# Side-chain changes in a minibinder against a DUF3144 domain-containing protein

Target sequence, from Gammaproteobacteria: MNTPADAKPPQFSEEFLIRVNDMIESANRIERRLDTAHAQMVMLHAFSRYSAHHYRTTAKNDDIEGREAFAAYIARGVEELIVGHIAHLAGPPQASAAADKGASAE

Starting binder sequence: SEFEDVIEWIAEQIEAYMENPSDETREYLLKFYAKFEIGLYKILIGSALSEEQKERLESIAERARNSDDLEEIYELLQEFLELIREHEEEEEEQ

Structure prediction before any mutation:
């Protein structure tokens, strides 16, 4: 396998976005079978359980205040990301419908 | 540690982005995750730090929150990595 010094470092989005898109594709399958609300509920539940796992395996001080601070911090991060994604994805559907330039929706 | 690995990875992504900028969404995400991980470390690990290390971490986190400059955030991640490594070396020695 030849990936040595001549390869440029990949930009953040390539591998990360591939993994994110894999998760989204799983949600899309649930949406097609059931509906959007079910897909979101499954993702919310899975994310919250994994967040609790991360806290339990990593937190150096486990008390009630620590649990609440962690949950609040995660919730604020999710809020910021949702707002940001909505702002970036609010492009017109006509650009998507053109299809030839699928990357025009920011 | 997981934090050292993740922060090194984010810093590498920021450095690559600055050499070949692409789009505003990717830049936004790099800045967001850099800041997010610093705050997460403070919440999860902060109680195990010495008082001097806690003060350094708070200073790094505050400067990162107040910055929108990718190069400045990159340099703050380097300061953060030094702090992480110092803490981990102290734990291994003791």
């Amino acid at each position: 396998m030849n990936t040595p010094a001549d390869a440029k470092p990949p930009q953040f989005s390539e591998e990360f976005l591939i993994r994110v898109n894999d998760m989204i594709e799983s949600a899309n399958r649930i949406e097609r079978r059931l509906d959007t609300a079910h897909a979101q509920m499954v993702m919310l539940h899975a994310f919250s359980r994994y967040s609790a796992h991360h806290y339990r395996t990593t937190a150096k001080n486990d008390d009630i205040e620590g649990r609440e601070a962690f949950a609040a911090y995660i919730a604020r991060g999710v809020e910021e990301l949702i707002v940001g994604h909505i702002a970036h994805l609010a492009g017109p559907p006509q650009a998507s419908a053109a299809a030839d330039k699928g990357a025009s929706a920011e | 540690s997981e934090f050292e690995d993740v922060i090194e990875w984010i810093a590498e992504q920021i450095e690559a982005y600055m050499e070949n900028p692409s789009d505003e969404t990717r830049e936004y995400l790099l800045k967001f995750y850099a800041k997010f991980e610093i705050g997460l470390y403070k919440i999860l690990i902060g109680s195990a730090l010495s008082e001097e290390q806690k003060e350094r971490l708070e200073s790094i986190a505050e400067r990162a929150r107040n910055s929108d400059d990718l190069e400045e955030i990159y340099e703050l991640l380097q300061e953060f990595l030094e702090l992480i490594r110092e803490h981990e070396e102290e734990e291994e020695e003791q």

The 94-residue helical binder lies across a largely helical site. Its first two helices meet the target's Gln11, Phe12 and Phe16, and its second continues past the target's Leu81, Gly77, Tyr73 and Phe70 to the loop bearing Lys60. All structures and binding outcomes here are computed, not measured. Each mutant is made from the current lead, initially the starting design, and compared with it.

## R26S, F32M and F36T

In the binder's second helix, Arg26 rests on target Gln11 and Phe12, Phe32 on Gly77, Glu80 and Leu81, and Phe36 on Tyr73 and Gly77. In terms of predicted binding, this mutant is a large step backward. No reliable pose emerges. Glycine leaves a hollow on a helix surface, which the two rings probably fill better than their replacements.

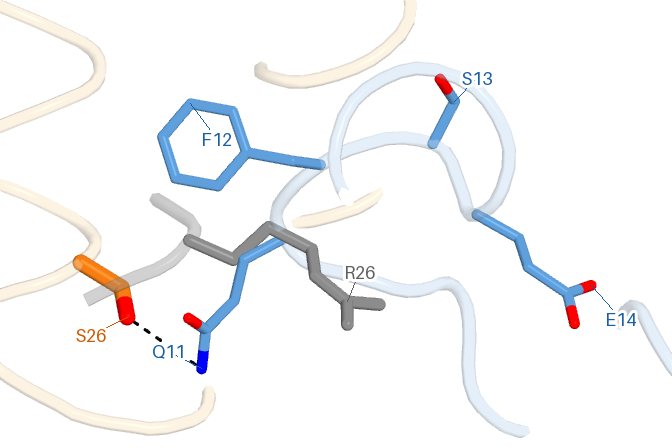
R26S near target Gln11 and Phe12, with the old side chain gray, the new one orange and target residues blue. Dashes in these pictures mark polar contacts in a single prediction; the text goes by what most predictions agree on, which may be fewer bonds.

## T25G, R26E and L44F

Binder Thr25 grazes target His88, Arg26 meets Gln11 and Phe12, and Leu44 nestles among Tyr55, Thr58, Ala59 and Phe70. Predicted binding goes down. Phe44 keeps the leucine's partners and adds target His54, but Glu26 loses touch. That loss may be responsible, as may the flexibility glycine brings to a helix.

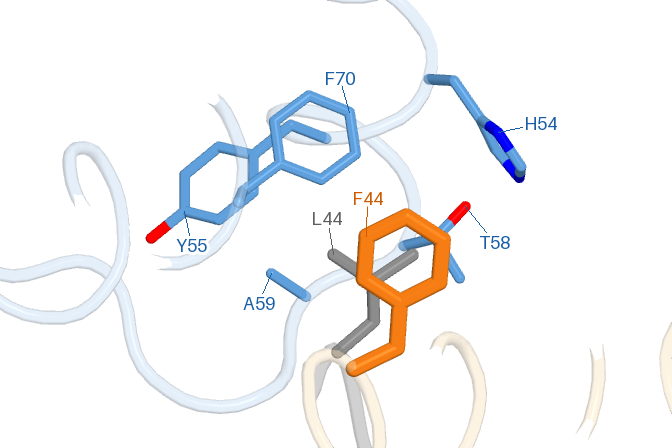
L44F among target His54, Tyr55, Thr58, Ala59 and Phe70.

## E2H, A16S and L40Q

Binder Glu2 hydrogen-bonds to target His54, Ala16 brushes Pro10, and Leu40 lies against Phe70 and Tyr73. By the model's reckoning, the mutant is a weaker binder than the current lead. His2 and Ser16 make no lasting contact. Gln40 still reaches both target rings, but its polar amide probably suits them less well.

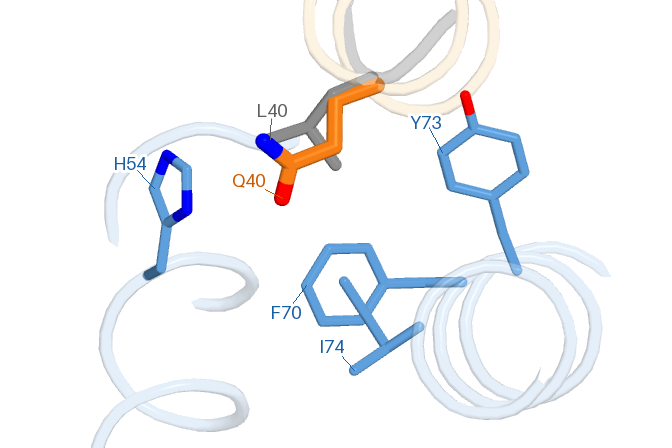
L40Q beside target Phe70 and Tyr73.

## R26Y, L30M and Y33S

All three original binder residues touch target Phe12, with Arg26 also reaching Gln11 and Tyr33 reaching Phe16. The computed verdict is reduced binding. Tyr26 only skims target Ser13, while Met30 and Ser33 disengage, which likely leaves the target's two phenylalanines poorly covered.

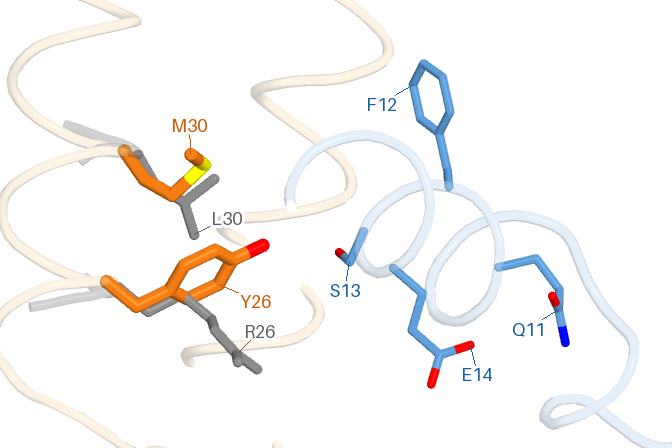
R26Y and L30M near target Gln11, Phe12 and Ser13.

## Q13P, S22R and L44A

Binder Gln13 hydrogen-bonds to the backbone of target Phe12, Ser22 bonds to Gln11 from a loop, and Leu44 fills the pocket beside Tyr55 and Phe70. The mutant's predicted affinity comes out far behind, and its placement is uncertain. Proline could distort the first helix, and alanine would leave the pocket mostly empty.

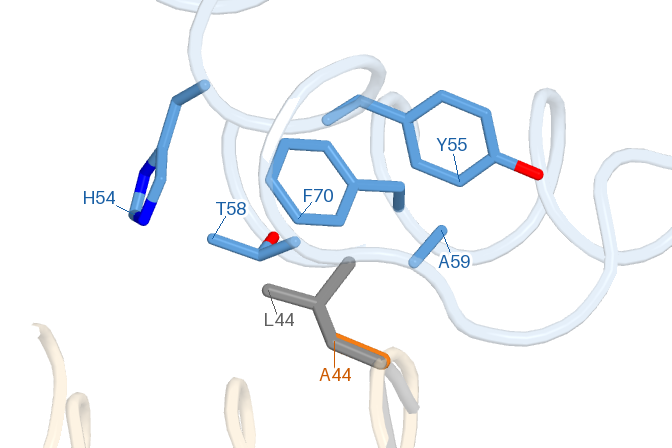
L44A near target Tyr55, Thr58, Ala59 and Phe70.

## S22K, R26Q and Y33I

Binder Ser22 and Arg26 engage target Gln11, while Arg26 and Tyr33 share Phe12, and Tyr33 also covers Phe16. The prediction is a loss of affinity. Lys22 forfeits the hydrogen bond, Gln26 shifts to target Ser13, and Ile33 retains only Phe12. Hydrophobic character alone may not replace a ring's reach.

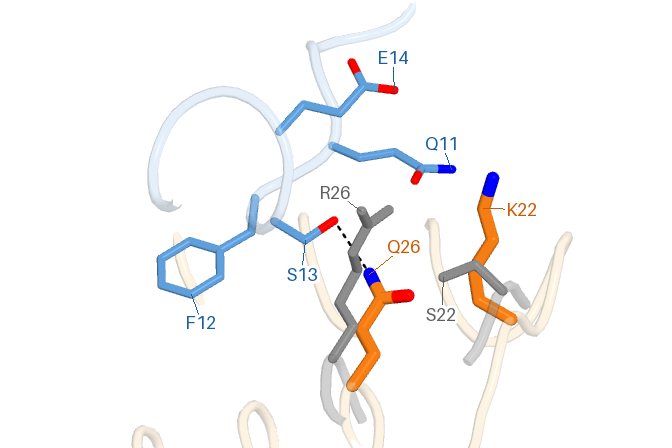
R26Q and S22K near target Gln11, Phe12 and Ser13.

## A16F, I43L and L44R

Binder Ala16 sits at the edge of target Pro10, Ile43 leans on Phe70 and Tyr73, and Leu44 occupies the adjoining pocket. For modelled binding, the mutant is a major setback. It has no dependable pose, though burying arginine's charge in a largely nonpolar pocket is a plausible cost.

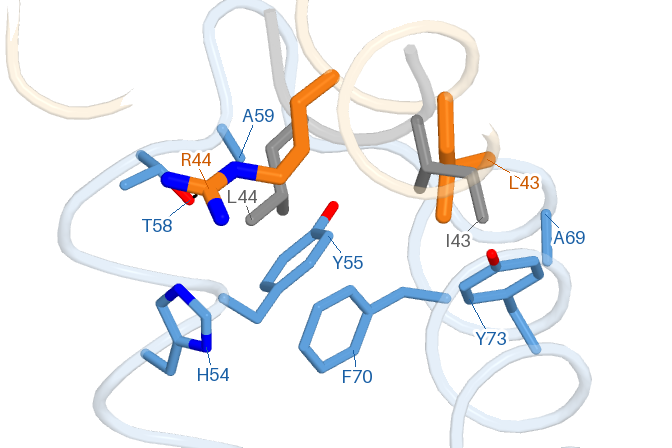
L44R and I43L near target Tyr55, Phe70 and Tyr73.

## A16E, R26P and Y33D

Binder Ala16, Arg26 and Tyr33 all face the target's N-terminal stretch, from Pro10 to Phe16. Binding is predicted to fall. Glu16 gains a hydrogen bond to target Gln11 and binder Leu29 meets His85, but Pro26 merely brushes His88 and Asp33 has no stable partner. Lost aromatic packing and a proline within the helix may outweigh the gains.

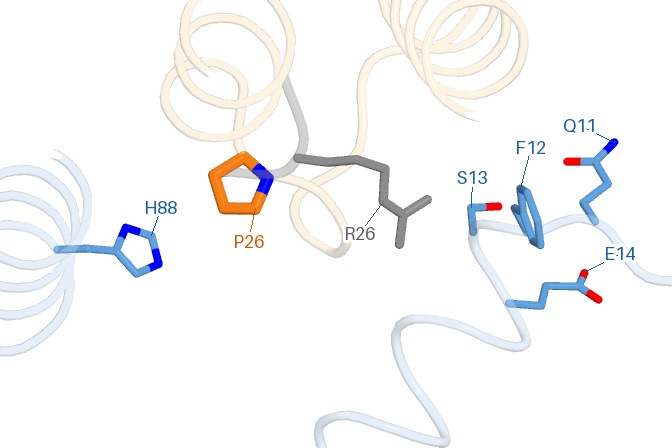
R26P with target Gln11, Phe12 and His88.

## Q13E, T25Y and E92A

Binder Gln13 packs against target Phe12 and bonds to its backbone, Thr25 scarcely reaches His88, and Glu92 has no steady partner. The model rates this mutant a stronger binder, and it becomes the current lead.

Glu13 keeps its hold on target Phe12 and adds hydrogen bonds to Ser13, consistent with a carboxylate accepting bonds from backbone amides. Tyr25 spreads over target Gly84, His85 and His88 and hydrogen-bonds to His85, while Ala92 stays out of contact. Either new set of contacts could explain the gain.

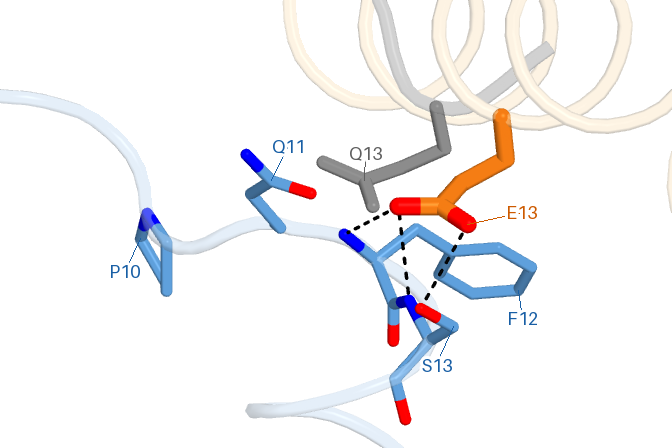
Q13E beside target Phe12 and Ser13.

## Y25T, F32N and F36L

Binder Tyr25 covers target His85 and His88, while Phe32 and Phe36 flank Gly77, the latter now also touching Ile74. The computed verdict is sharply reduced binding, without a credible pose. The starting design docked with Thr25, so the collapse more likely reflects the missing phenylalanines.

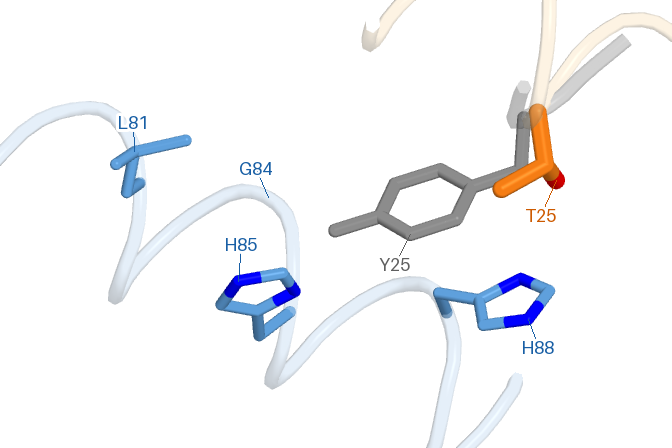
Y25T near target Gly84, His85 and His88, with the mutant laid onto the earlier design's pose.

## R26T, I43Y and L44K

In the current lead, binder Arg26 hydrogen-bonds to target Ser13, and Ile43 and Leu44 share Phe70. Predicted affinity falls far short of the lead's. Thr26 meets target Gln11, Tyr43 lies on Ala69 and Tyr73, and Lys44 bonds to His54 but abandons Tyr55 and Ala59. Neither reaches Phe70, and binder Glu2 loses its bond to His54. A new polar contact seems poor compensation for hydrophobic packing.

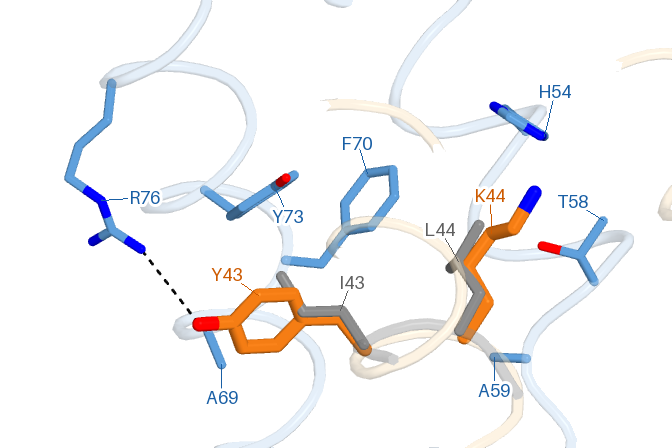
L44K and I43Y among target His54, Thr58, Ala69, Phe70 and Tyr73.

## Y25H, I45V and A48G

Binder Tyr25 spans target Gly84, His85 and His88, and Ile45 and Ala48 rest against Lys60. The mutant is expected to lose affinity. His25 keeps both target histidines but misses Gly84, Val45 retains Lys60, and Gly48 hardly touches it. Binder Glu13 also releases target Phe12. Smaller side chains probably loosen both ends of the interface.

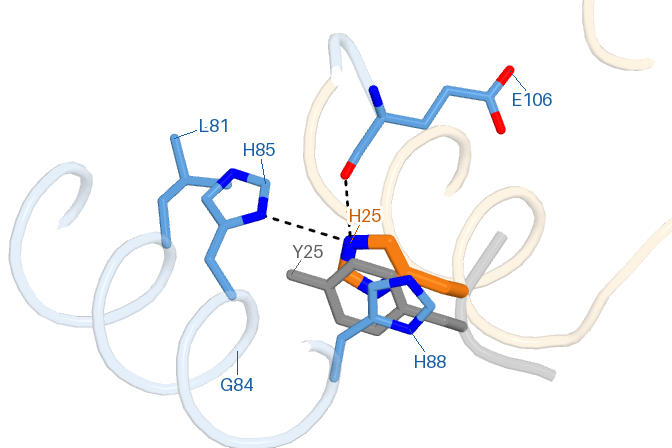
Y25H near target Gly84, His85 and His88.

## E2Q, Y25Q and F36N

Binder Glu2 and Tyr25 hydrogen-bond to target His54 and His85 respectively, and Phe36 lies over Tyr73, Ile74 and Gly77. In predicted binding, the mutant is a long step back, and the model cannot place it with confidence. Amides can form hydrogen bonds but presumably cannot replace two broad aromatic surfaces.

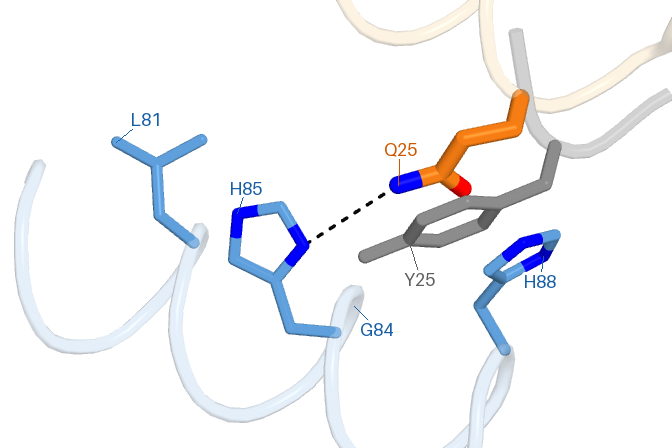
Y25Q near target Leu81, Gly84, His85 and His88.

## E4A, Y28F and L77A

Binder Glu4 and Leu77 have no persistent target contact, and Tyr28 just reaches target Glu80. Predicted binding goes up, making this mutant the current lead.

Phe28 settles against target Glu80, Leu81 and Gly84, and binder Phe3 meets Thr58. In exchange, Tyr25 gives up target Gly84 and the His85 backbone bond, and binder Glu91 loses a salt bridge to Lys60. Without its hydroxyl, the ring may sit more easily on this partly nonpolar surface, although the two alanines, both out of contact, could help indirectly.

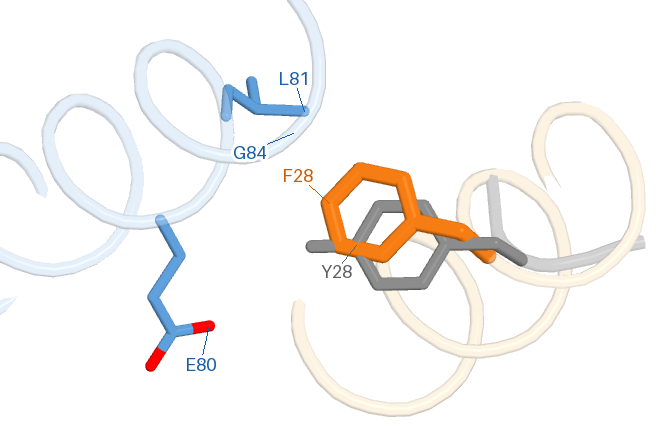
Y28F beside target Glu80, Leu81 and Gly84.

## R26I, Y33M and R65E

Binder Arg26 now only grazes target Ser13, Tyr33 bridges Phe12, Phe16 and Leu81, and Arg65 has no steady partner. The model judges the mutant a weaker binder. Ile26 is disengaged, and Glu65 faintly touches target Tyr73 and Arg76. Met33 keeps both phenylalanines but misses Leu81, suggesting that the ring helps join the two target helices' surfaces.

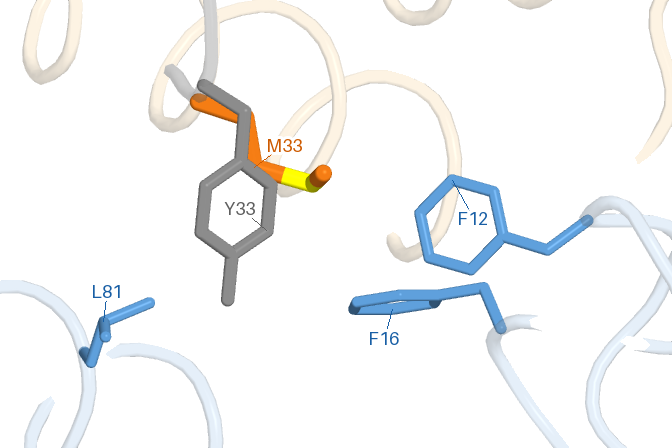
Y33M near target Phe12, Phe16 and Leu81.

## L30Y, F32M and Y33H

Binder Leu30 lightly touches target Phe12, Phe32 covers Gly77, Glu80 and Leu81, and Tyr33 spans Phe12, Phe16 and Leu81. The modelled verdict is greatly reduced binding. No trustworthy pose remains, perhaps because flexible methionine and the smaller, polar histidine weaken the packing around target Leu81.

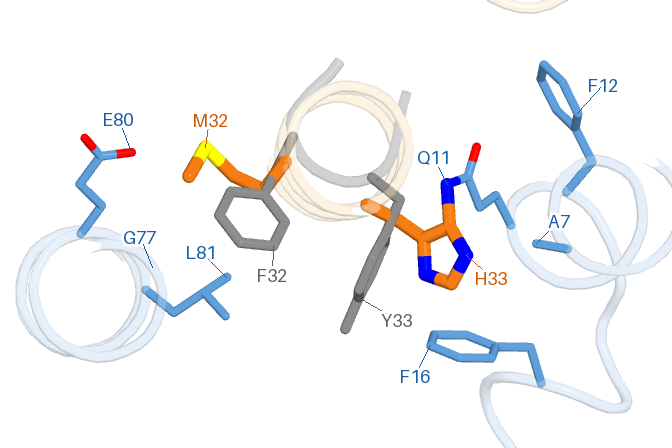
Y33H and F32M among target Phe12, Phe16, Gly77 and Leu81.

## F32Y, F36Y and I43V

Binder Phe32 and Phe36 sit on either side of target Gly77, and Ile43 contacts Phe70 and Tyr73. Computed affinity comes out far behind. Tyr32 bonds to the backbone of target Gly77 but leaves Glu80, Tyr36 loses Gly77, and binder Tyr33 slips off Leu81. Val43 keeps its partners. The added hydroxyls may upset a close fit, although these modest contact shifts do not fully explain so large a loss.

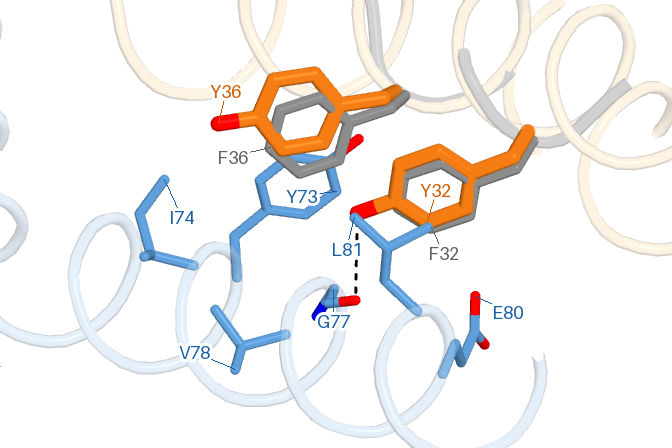
F32Y and F36Y near target Tyr73, Gly77, Glu80 and Leu81.

## The resulting design and the target's preferences

The best design carries Q13E, T25Y and E92A together with E4A, Y28F and L77A. It has a confidently modelled interface and is predicted to bind far better than the start.

Final binder sequence: SEFADVIEWIAEEIEAYMENPSDEYREFLLKFYAKFEIGLYKILIGSALSEEQKERLESIAERARNSDDLEEIYELAQEFLELIREHEEEEAEQ

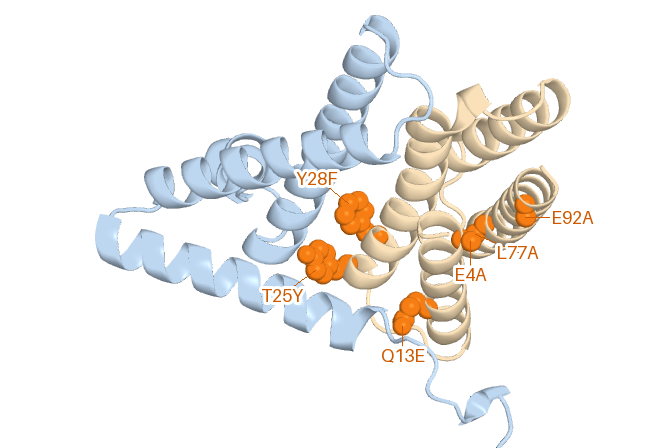
The whole final complex, with the target pale blue, the binder pale orange and side chains that differ from the start as orange spheres.

No change was tested alone, so the preferences at individual positions are inferences. The predictions favor a continuous nonpolar face on the binder's second helix. At its center, Phe32 and Phe36 cover target Gly77, and every mutant altering either fares much worse. Binder Phe28 extends this face to target Gly84, and Tyr33 links target Leu81 with Phe12 and Phe16. Farther along, aliphatic Leu40, Ile43 and Leu44 suit the surface around target Tyr55, Phe70 and Tyr73, while the backbone of binder residue 44 bonds to that of target Lys60.

At the rim, the predictions favor hydrogen-bonding side chains: binder Glu2 for target His54, Glu13 for the Phe12 backbone, and Tyr25 for His85, with its ring also covering His88. Binder Arg26 has little contact in the final model, but no mutant replacing it improves. The predictions argue against charged or polar groups at binder positions 40 and 44, smaller side chains in place of the central rings, hydroxyls added at 32 and 36, and proline or glycine within the contacting helices.